A phenylalanine in a loop between helices is the landmark of this site on an AraC family transcriptional regulator from Enterobacterales. The binder is an antibody Fv, numbered sequentially along each chain. All structures and effects here come from computation, and none has been tested at the bench.

Target: MRRMFLRYTGKTPKEYYLDARLDLALSLLKQQGNSVGEVADTLNFFDSFHFSKAFKHKFGYAPSAVLKNTDQHPTDASPHN

Starting Fv: VH: QVQLQQSGGGLVQPGGSMKIFCAASGFSFYDSAIDWVRQSPEKGLEWVAEISSPSGTSETYYAESVKGRFTITRDDSKSRMSLQMNSLRAEDTGIYYCSGMEGGINYWGQGTTVTVSS VL: DIQLTQTPLSLPVSLGDQASISCRSSQSLLSGGPNYFIHWYLQKPGQSPKLLIYKASNRASGVPDRFSGSGSGTDFTLKISSVEAEDLGVYFCSQGYDNYTFGGGTKLEIK

Folding the sequences together gives this model.
Amino acid sequence: MRRMFLRYTGKTPKEYYLDARLDLALSLLKQQGNSVGEVADTLNFFDSFHFSKAFKHKFGYAPSAVLKNTDQHPTDASPHN
Amino acid sequence: QVQLQQSGGGLVQPGGSMKIFCAASGFSFYDSAIDWVRQSPEKGLEWVAEISSPSGTSETYYAESVKGRFTITRDDSKSRMSLQMNSLRAEDTGIYYCSGMEGGINYWGQGTTVTVSS
Amino acid sequence: DIQLTQTPLSLPVSLGDQASISCRSSQSLLSGGPNYFIHWYLQKPGQSPKLLIYKASNRASGVPDRFSGSGSGTDFTLKISSVEAEDLGVYFCSQGYDNYTFGGGTKLEIK
């Protein structure tokens, strides 16, 4: 089962599920009114510390950086998380 | 049966180097983030580093107190990771644990003692 | 960094007593949803820590229902309704809100 899933998807079932949760996390963070902690909790991560590391691993930037970009001033130099 | 087995450790002089290991059985580092946490009488439990592994690649993260001195490497063929510790200081003395989640359960290795003393 | 302060440092009890251990954070641990990012661990003598409670009140798999967690904001409590001999050790709270830090520990001792 795991080897066949890896062959067809390029991922283990756990990796595929985590990857989908992080894609949803990005979408939720772009919506106004969602905090990093709320997204992490809603998507059933252990805490926002572990969520933020997984998110940064996938996307190359912290979840807090997404929140800053939603204010429509992309040159804002506010510190990250 | 899921287990994290640790090895290495011992006595080292300040400025020296040491490598410690965490090996999994019944547990895949490929699928799960693993943390290093150390314990000392002076600072208690302290997070040190993490290796995370979504998508078959891994990223490493370090506490500021060890960044630039400590390096995690992973060997997926042996379900093993190592923590290379360079430029060791007295404040690095402690029991080092690896820890991770598998099947909704939090597992910890048995601990490896590192003593930095002249 | 978020500081966690545990009290008491040592808690002597008799078997069958209720025990209560406090953890106070320097700032709120609220997730923004219904949960708090605080966790509780037990380290038995000569052993590594083991997760008891996650997100303030959820028991980890295999943890007996005599263990319960509660609290809000900055004040959190771990309760043991009837202490058994196997509950000896040091209890740690931890938080994962901003970074990953631990309380100083509370040693549960049988008189």

That phenylalanine is target F46. Initially the light chain covers it and nearby target D41, while the heavy chain reaches target R2, K14 and H57. Each step is compared with the reference, the best design so far.

Step 1 combines light-chain H39→M, Y54→S and G96→N, and predicted affinity is lower. No reliable pose emerges, so any explanation is inference. Light-chain H39 and Y54 both rest against target F46, and H39 hydrogen-bonds to target D47, which methionine cannot mimic. Light-chain G96 pairs its backbone with target S48 and F49, where a side chain may not fit.

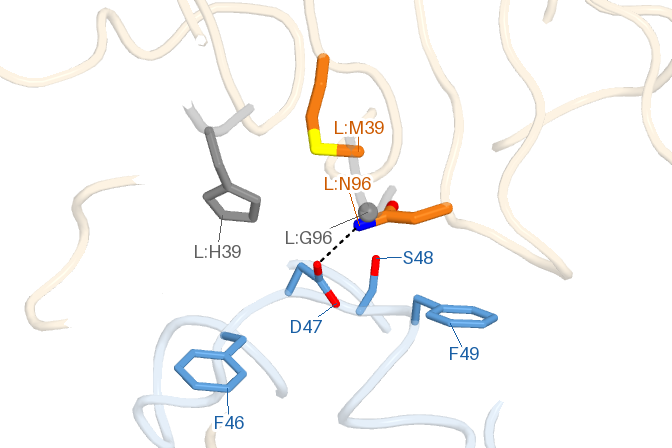
Light-chain G96→N and H39→M near target F46, D47, S48 and F49, with old side chains gray, new ones orange and target residues blue. Here and below, any dashes link polar atoms that lie close in one sampled model; a bond that most other predictions lack is treated as absent in the text.

Step 2, heavy-chain S32→R and E50→G with light-chain H39→L, is predicted to diminish binding. The pose is uncertain, but leucine also forfeits the bond to target D47. In CDR-H1, arginine replaces a hydrogen-bond partner of target K14 with a potentially repulsive charge.

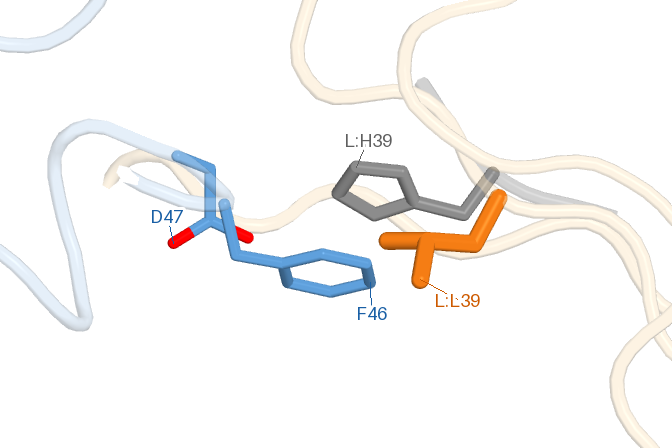
Light-chain H39→L by target F46 and D47, overlaid on the earlier pose.

Step 3 makes heavy-chain S52→Q and S55→K in CDR-H2, leaving predicted affinity essentially unchanged. The glutamine settles against target K53, while position 55 loses its backbone hydrogen bond to target E15. The two may cancel, and neither is kept.

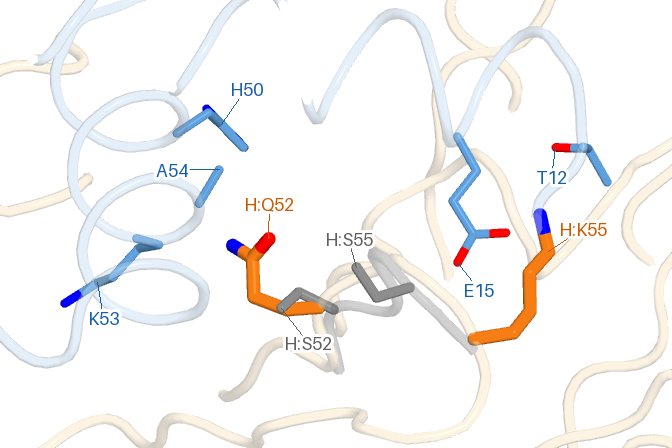
Heavy-chain S55→K and S52→Q near target E15, H50 and K53, with the old binder overlaid on the new pose.

With heavy-chain S53→N and light-chain G32→V, F37→L and Y100→K, step 4 is less likely to bind, by the model. It cannot be placed reliably, but the lost rings are plausible causes. Light-chain F37 lies across target G37, D41, D47 and S48, and light-chain Y100 covers target F49 and H50. Leucine and lysine offer no comparable flat surface.

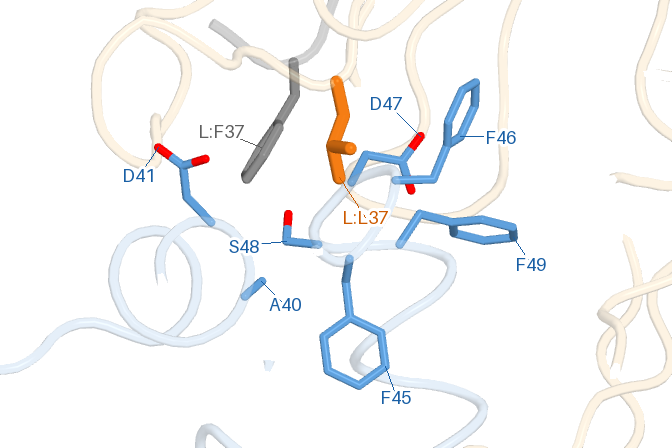
Light-chain F37→L near target D41, D47 and S48, overlaid on the earlier pose.

Step 5 tries heavy-chain D35→N and T57→L with light-chain G32→Y, and the predicted effect is negative. Heavy-chain D35 hydrogen-bonds to target H50, and a neutral amide may be a poorer partner. The other two positions only graze the target, so added bulk might crowd it, though there is no dependable pose to check.

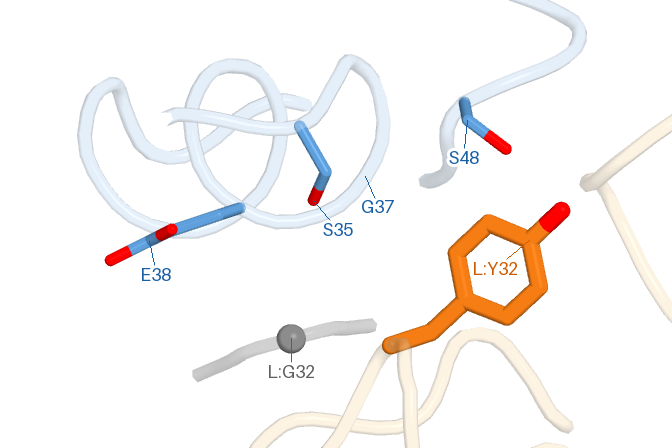
Light-chain G32→Y by target S35, G37 and E38, overlaid on the earlier pose.

Step 6 pairs heavy-chain P54→M with light-chain S31→Y and is expected to reduce affinity. The proline contacts target H57, and the serine hydrogen-bonds to target E38 and D41. With the variant's pose unresolved, the contacts don't tell us which replacement matters.

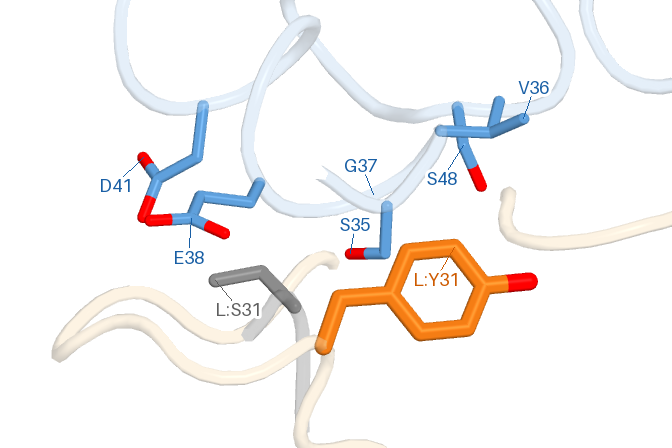
Light-chain S31→Y by target G37, E38 and D41, overlaid on the earlier pose.

Step 7, heavy-chain E50→A and G104→F, is predicted to boost binding. Where the CDR-H3 glycine had no lasting contact, phenylalanine lies against target N44 and F46, and heavy-chain M101 now meets target F46 too. Fuller burial of that ring probably helps, although removing a barely engaged glutamate could also contribute. Heavy-chain S55 loses its bond to target E15. This becomes the reference.

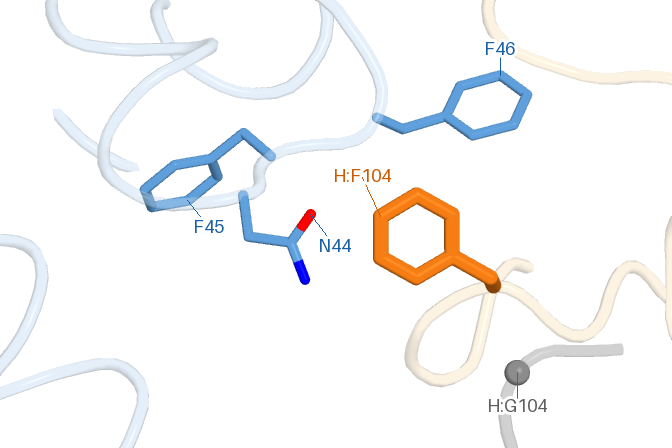
Heavy-chain G104→F beside target N44, F45 and F46.

Step 8 brings heavy-chain P54→L with light-chain S31→Y and N99→D, and predicted affinity is much higher. The proline has no stable contact in the reference, whereas leucine nestles among target L18, D19, H57 and K58. The tyrosine gives up a backbone bond to target E38 but spreads over target G37, E38 and D41, still hydrogen-bonding to D41. The aspartate merely brushes target F49, and heavy-chain T57 gains a bond to target H57.

All three mutations carry forward. The same tyrosine appeared in step 6, so its effect evidently depends on, or is outweighed by, the accompanying changes.

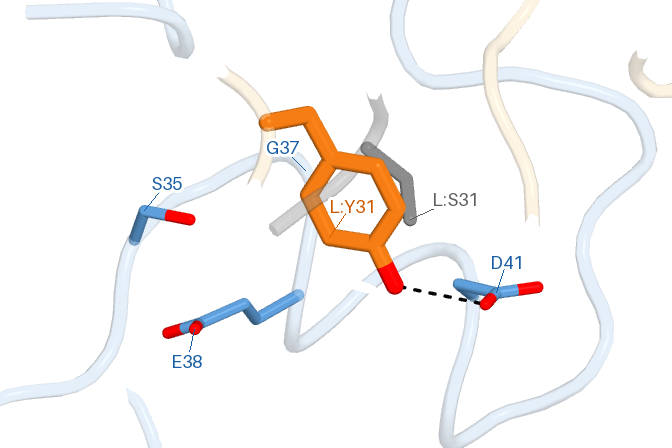
Light-chain S31→Y against target S35, G37, E38 and D41.

Step 9 combines heavy-chain S28→D and S55→N with light-chain L30→D and Y97→N, and is expected to enhance affinity. Heavy-chain D28 forms a salt bridge with target R2, N55 hydrogen-bonds to target D19, and L54 now reaches target L22. Light-chain D30 makes no lasting contact, while N97 loses packing on target P79 but preserves the backbone bond to target F49. The new polar pairs are the likeliest explanation, and all four mutations enter the reference.

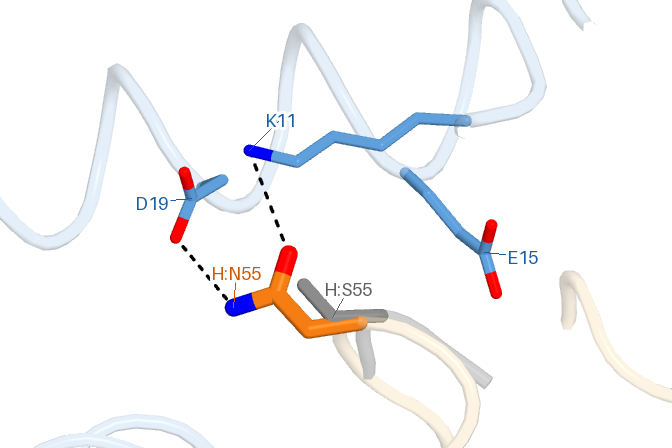
Heavy-chain S55→N near target K11, E15 and D19.

Step 10 makes heavy-chain D31→G, S32→N and S53→F plus light-chain P34→G, with little predicted effect. Hydrogen bonds from CDR-H1 to target T12 and K14 disappear, and the new phenylalanine only skims the surface. Removing the aspartate also ends a like-charge encounter with target E15, which may compensate. The reference stays.

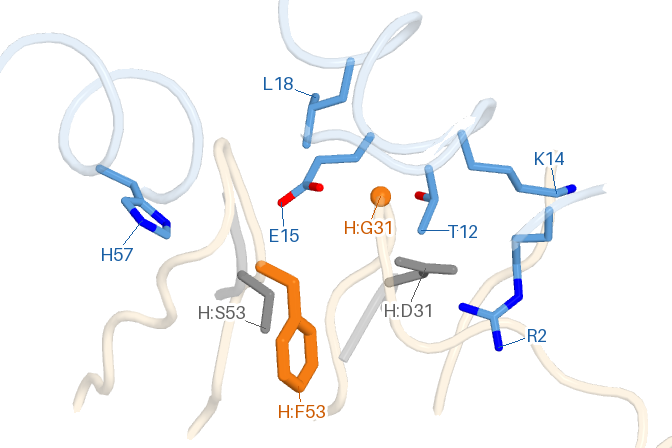
Heavy-chain D31→G and S53→F near target T12, K14, E15, L18 and H57.

After light-chain K55→S and D99→Y in step 11, the Fv is far less likely to bind, by the model. The CDR-L2 lysine forms a salt bridge with target D41, hydrogen-bonds to the backbone of target F45 and leans on target F46. Serine is too short and uncharged to do that job. The tyrosine gains contacts with target F49 and H80, so the lysine's loss is the stronger suspect, although heavy-chain S32 and light-chain G96 also lose hydrogen bonds.

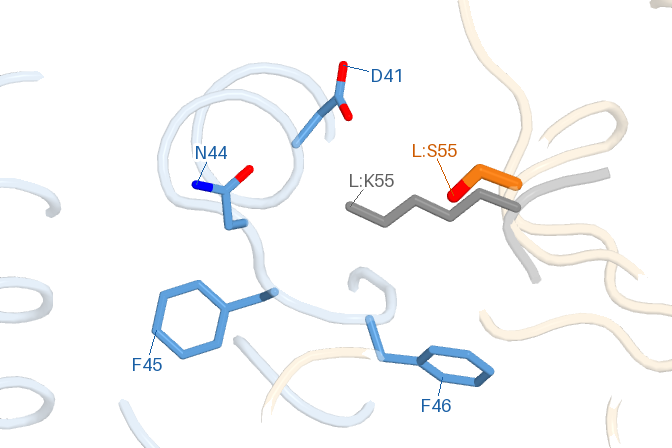
Light-chain K55→S near target D41, N44, F45 and F46.

Step 12, heavy-chain D31→S with light-chain K55→V and D98→V, is predicted to diminish binding sharply. No convincing pose results. Valine cannot supply the salt bridge to target D41 either, and since heavy-chain D31 was replaced without net cost in step 10, suspicion again falls on losing the lysine.

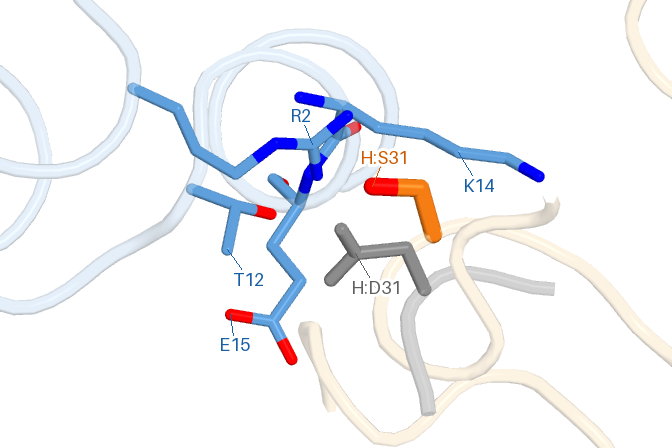
Heavy-chain D31→S by target R2, T12, K14 and E15, overlaid on the earlier pose.

For step 13, heavy-chain Y30→D with light-chain G32→F and F37→R, the predicted effect is strongly negative. The binding geometry is unresolved. Arginine might seem suited to target D41 and D47, but as in step 4, the packing of light-chain F37 may be hard to replace. The new heavy-chain aspartate could also repel target E15.

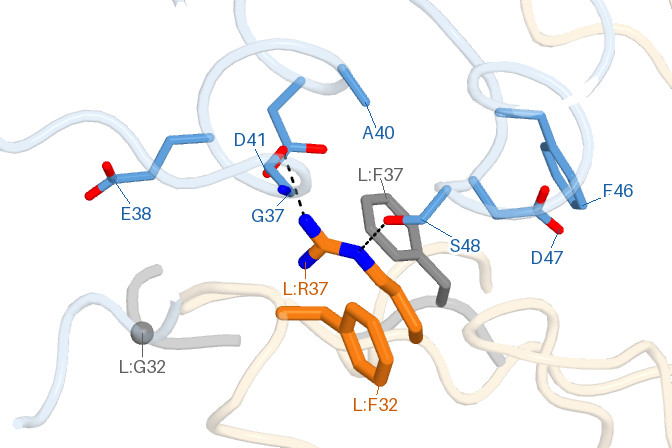
Light-chain F37→R and G32→F near target G37, E38, D41 and D47.

Step 14 introduces heavy-chain D28→N and light-chain G32→Q, P34→Y and G96→K, and predicted affinity is far lower. The model finds no trustworthy pose. Asparagine lacks the charge for a salt bridge to target R2, and lysine, like the asparagine of step 1, may disrupt CDR-L3's close backbone approach to target S48 and F49.

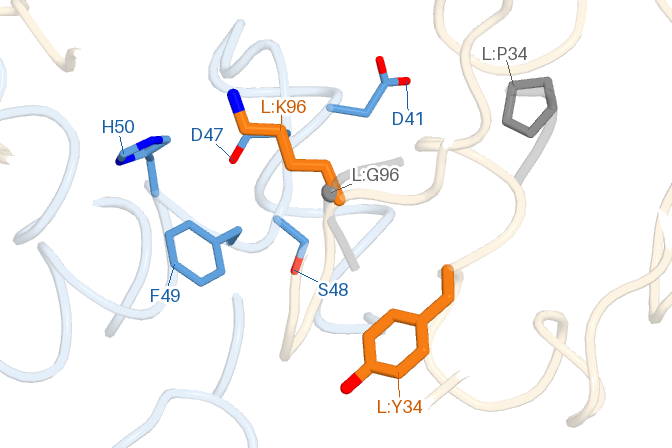
Light-chain G96→K and P34→Y near target D41, S48 and F49.

Step 15, heavy-chain D31→N with light-chain G33→N, is expected to reduce affinity. Heavy-chain N31 keeps the backbone bond to target K14 and avoids repelling target E15, but loses the bond to target T12. Light-chain N33 still only grazes target E38. Step 10 tolerated losing the target T12 bond, so other losses may matter, including light-chain Y31's bond to target D41 and heavy-chain F104's contact with target F45.

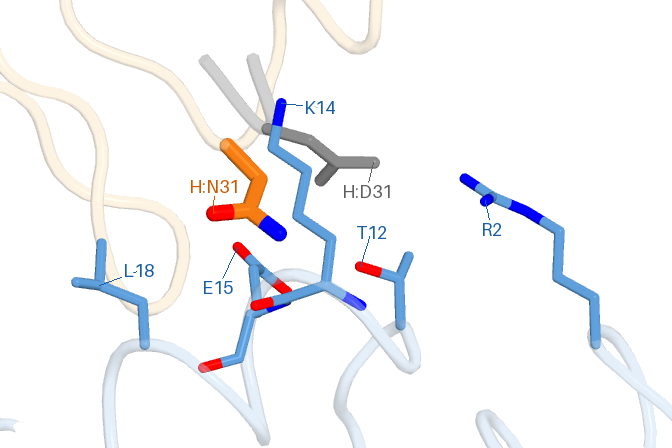
Heavy-chain D31→N near target T12, K14 and E15.

The best design overall is that of step 9, with much higher predicted affinity than the start and a confidently modelled interface. It carries heavy-chain S28→D, E50→A, P54→L, S55→N and G104→F, and light-chain L30→D, S31→Y, Y97→N and N99→D.

Final Fv: VH: QVQLQQSGGGLVQPGGSMKIFCAASGFDFYDSAIDWVRQSPEKGLEWVAAISSLNGTSETYYAESVKGRFTITRDDSKSRMSLQMNSLRAEDTGIYYCSGMEGFINYWGQGTTVTVSS VL: DIQLTQTPLSLPVSLGDQASISCRSSQSLDYGGPNYFIHWYLQKPGQSPKLLIYKASNRASGVPDRFSGSGSGTDFTLKISSVEAEDLGVYFCSQGNDDYTFGGGTKLEIK

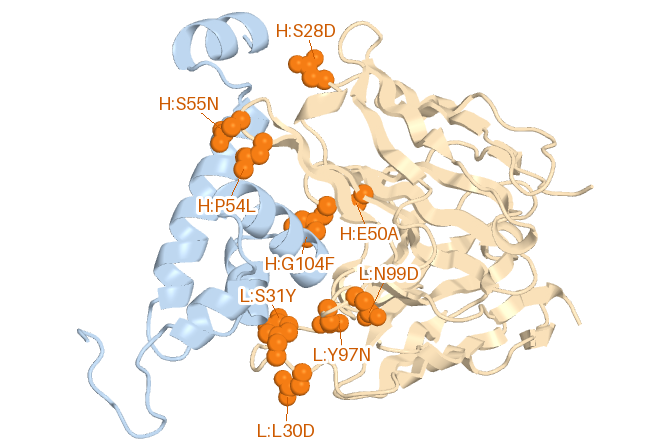
The final complex, with the target pale blue, the binder pale orange and side chains that differ from the start as orange spheres.

Mutations always came in groups, so individual roles remain inferred. The predictions favor enclosing target F46 with aromatic and hydrophobic side chains: heavy-chain M101 and F104, and light-chain H39, L51 and Y54, with the histidine also bonding to target D47. Target D41 is best served by a lysine at light-chain 55, supported by rings at light-chain 31 and 37. Target S48 and F49 suit a glycine at light-chain 96 and a tyrosine at light-chain 100.

On the heavy chain, the predictions favor leucine at 54 for the patch around target L18, L22 and H57, an amide at 55 for target D19, and aspartates at 28 and 35 for target R2 and H50. They argue against trading away the light-chain lysine or those rings, and against adding side chains at light-chain G96 or G32, although the latter was only changed alongside other plausible causes of harm.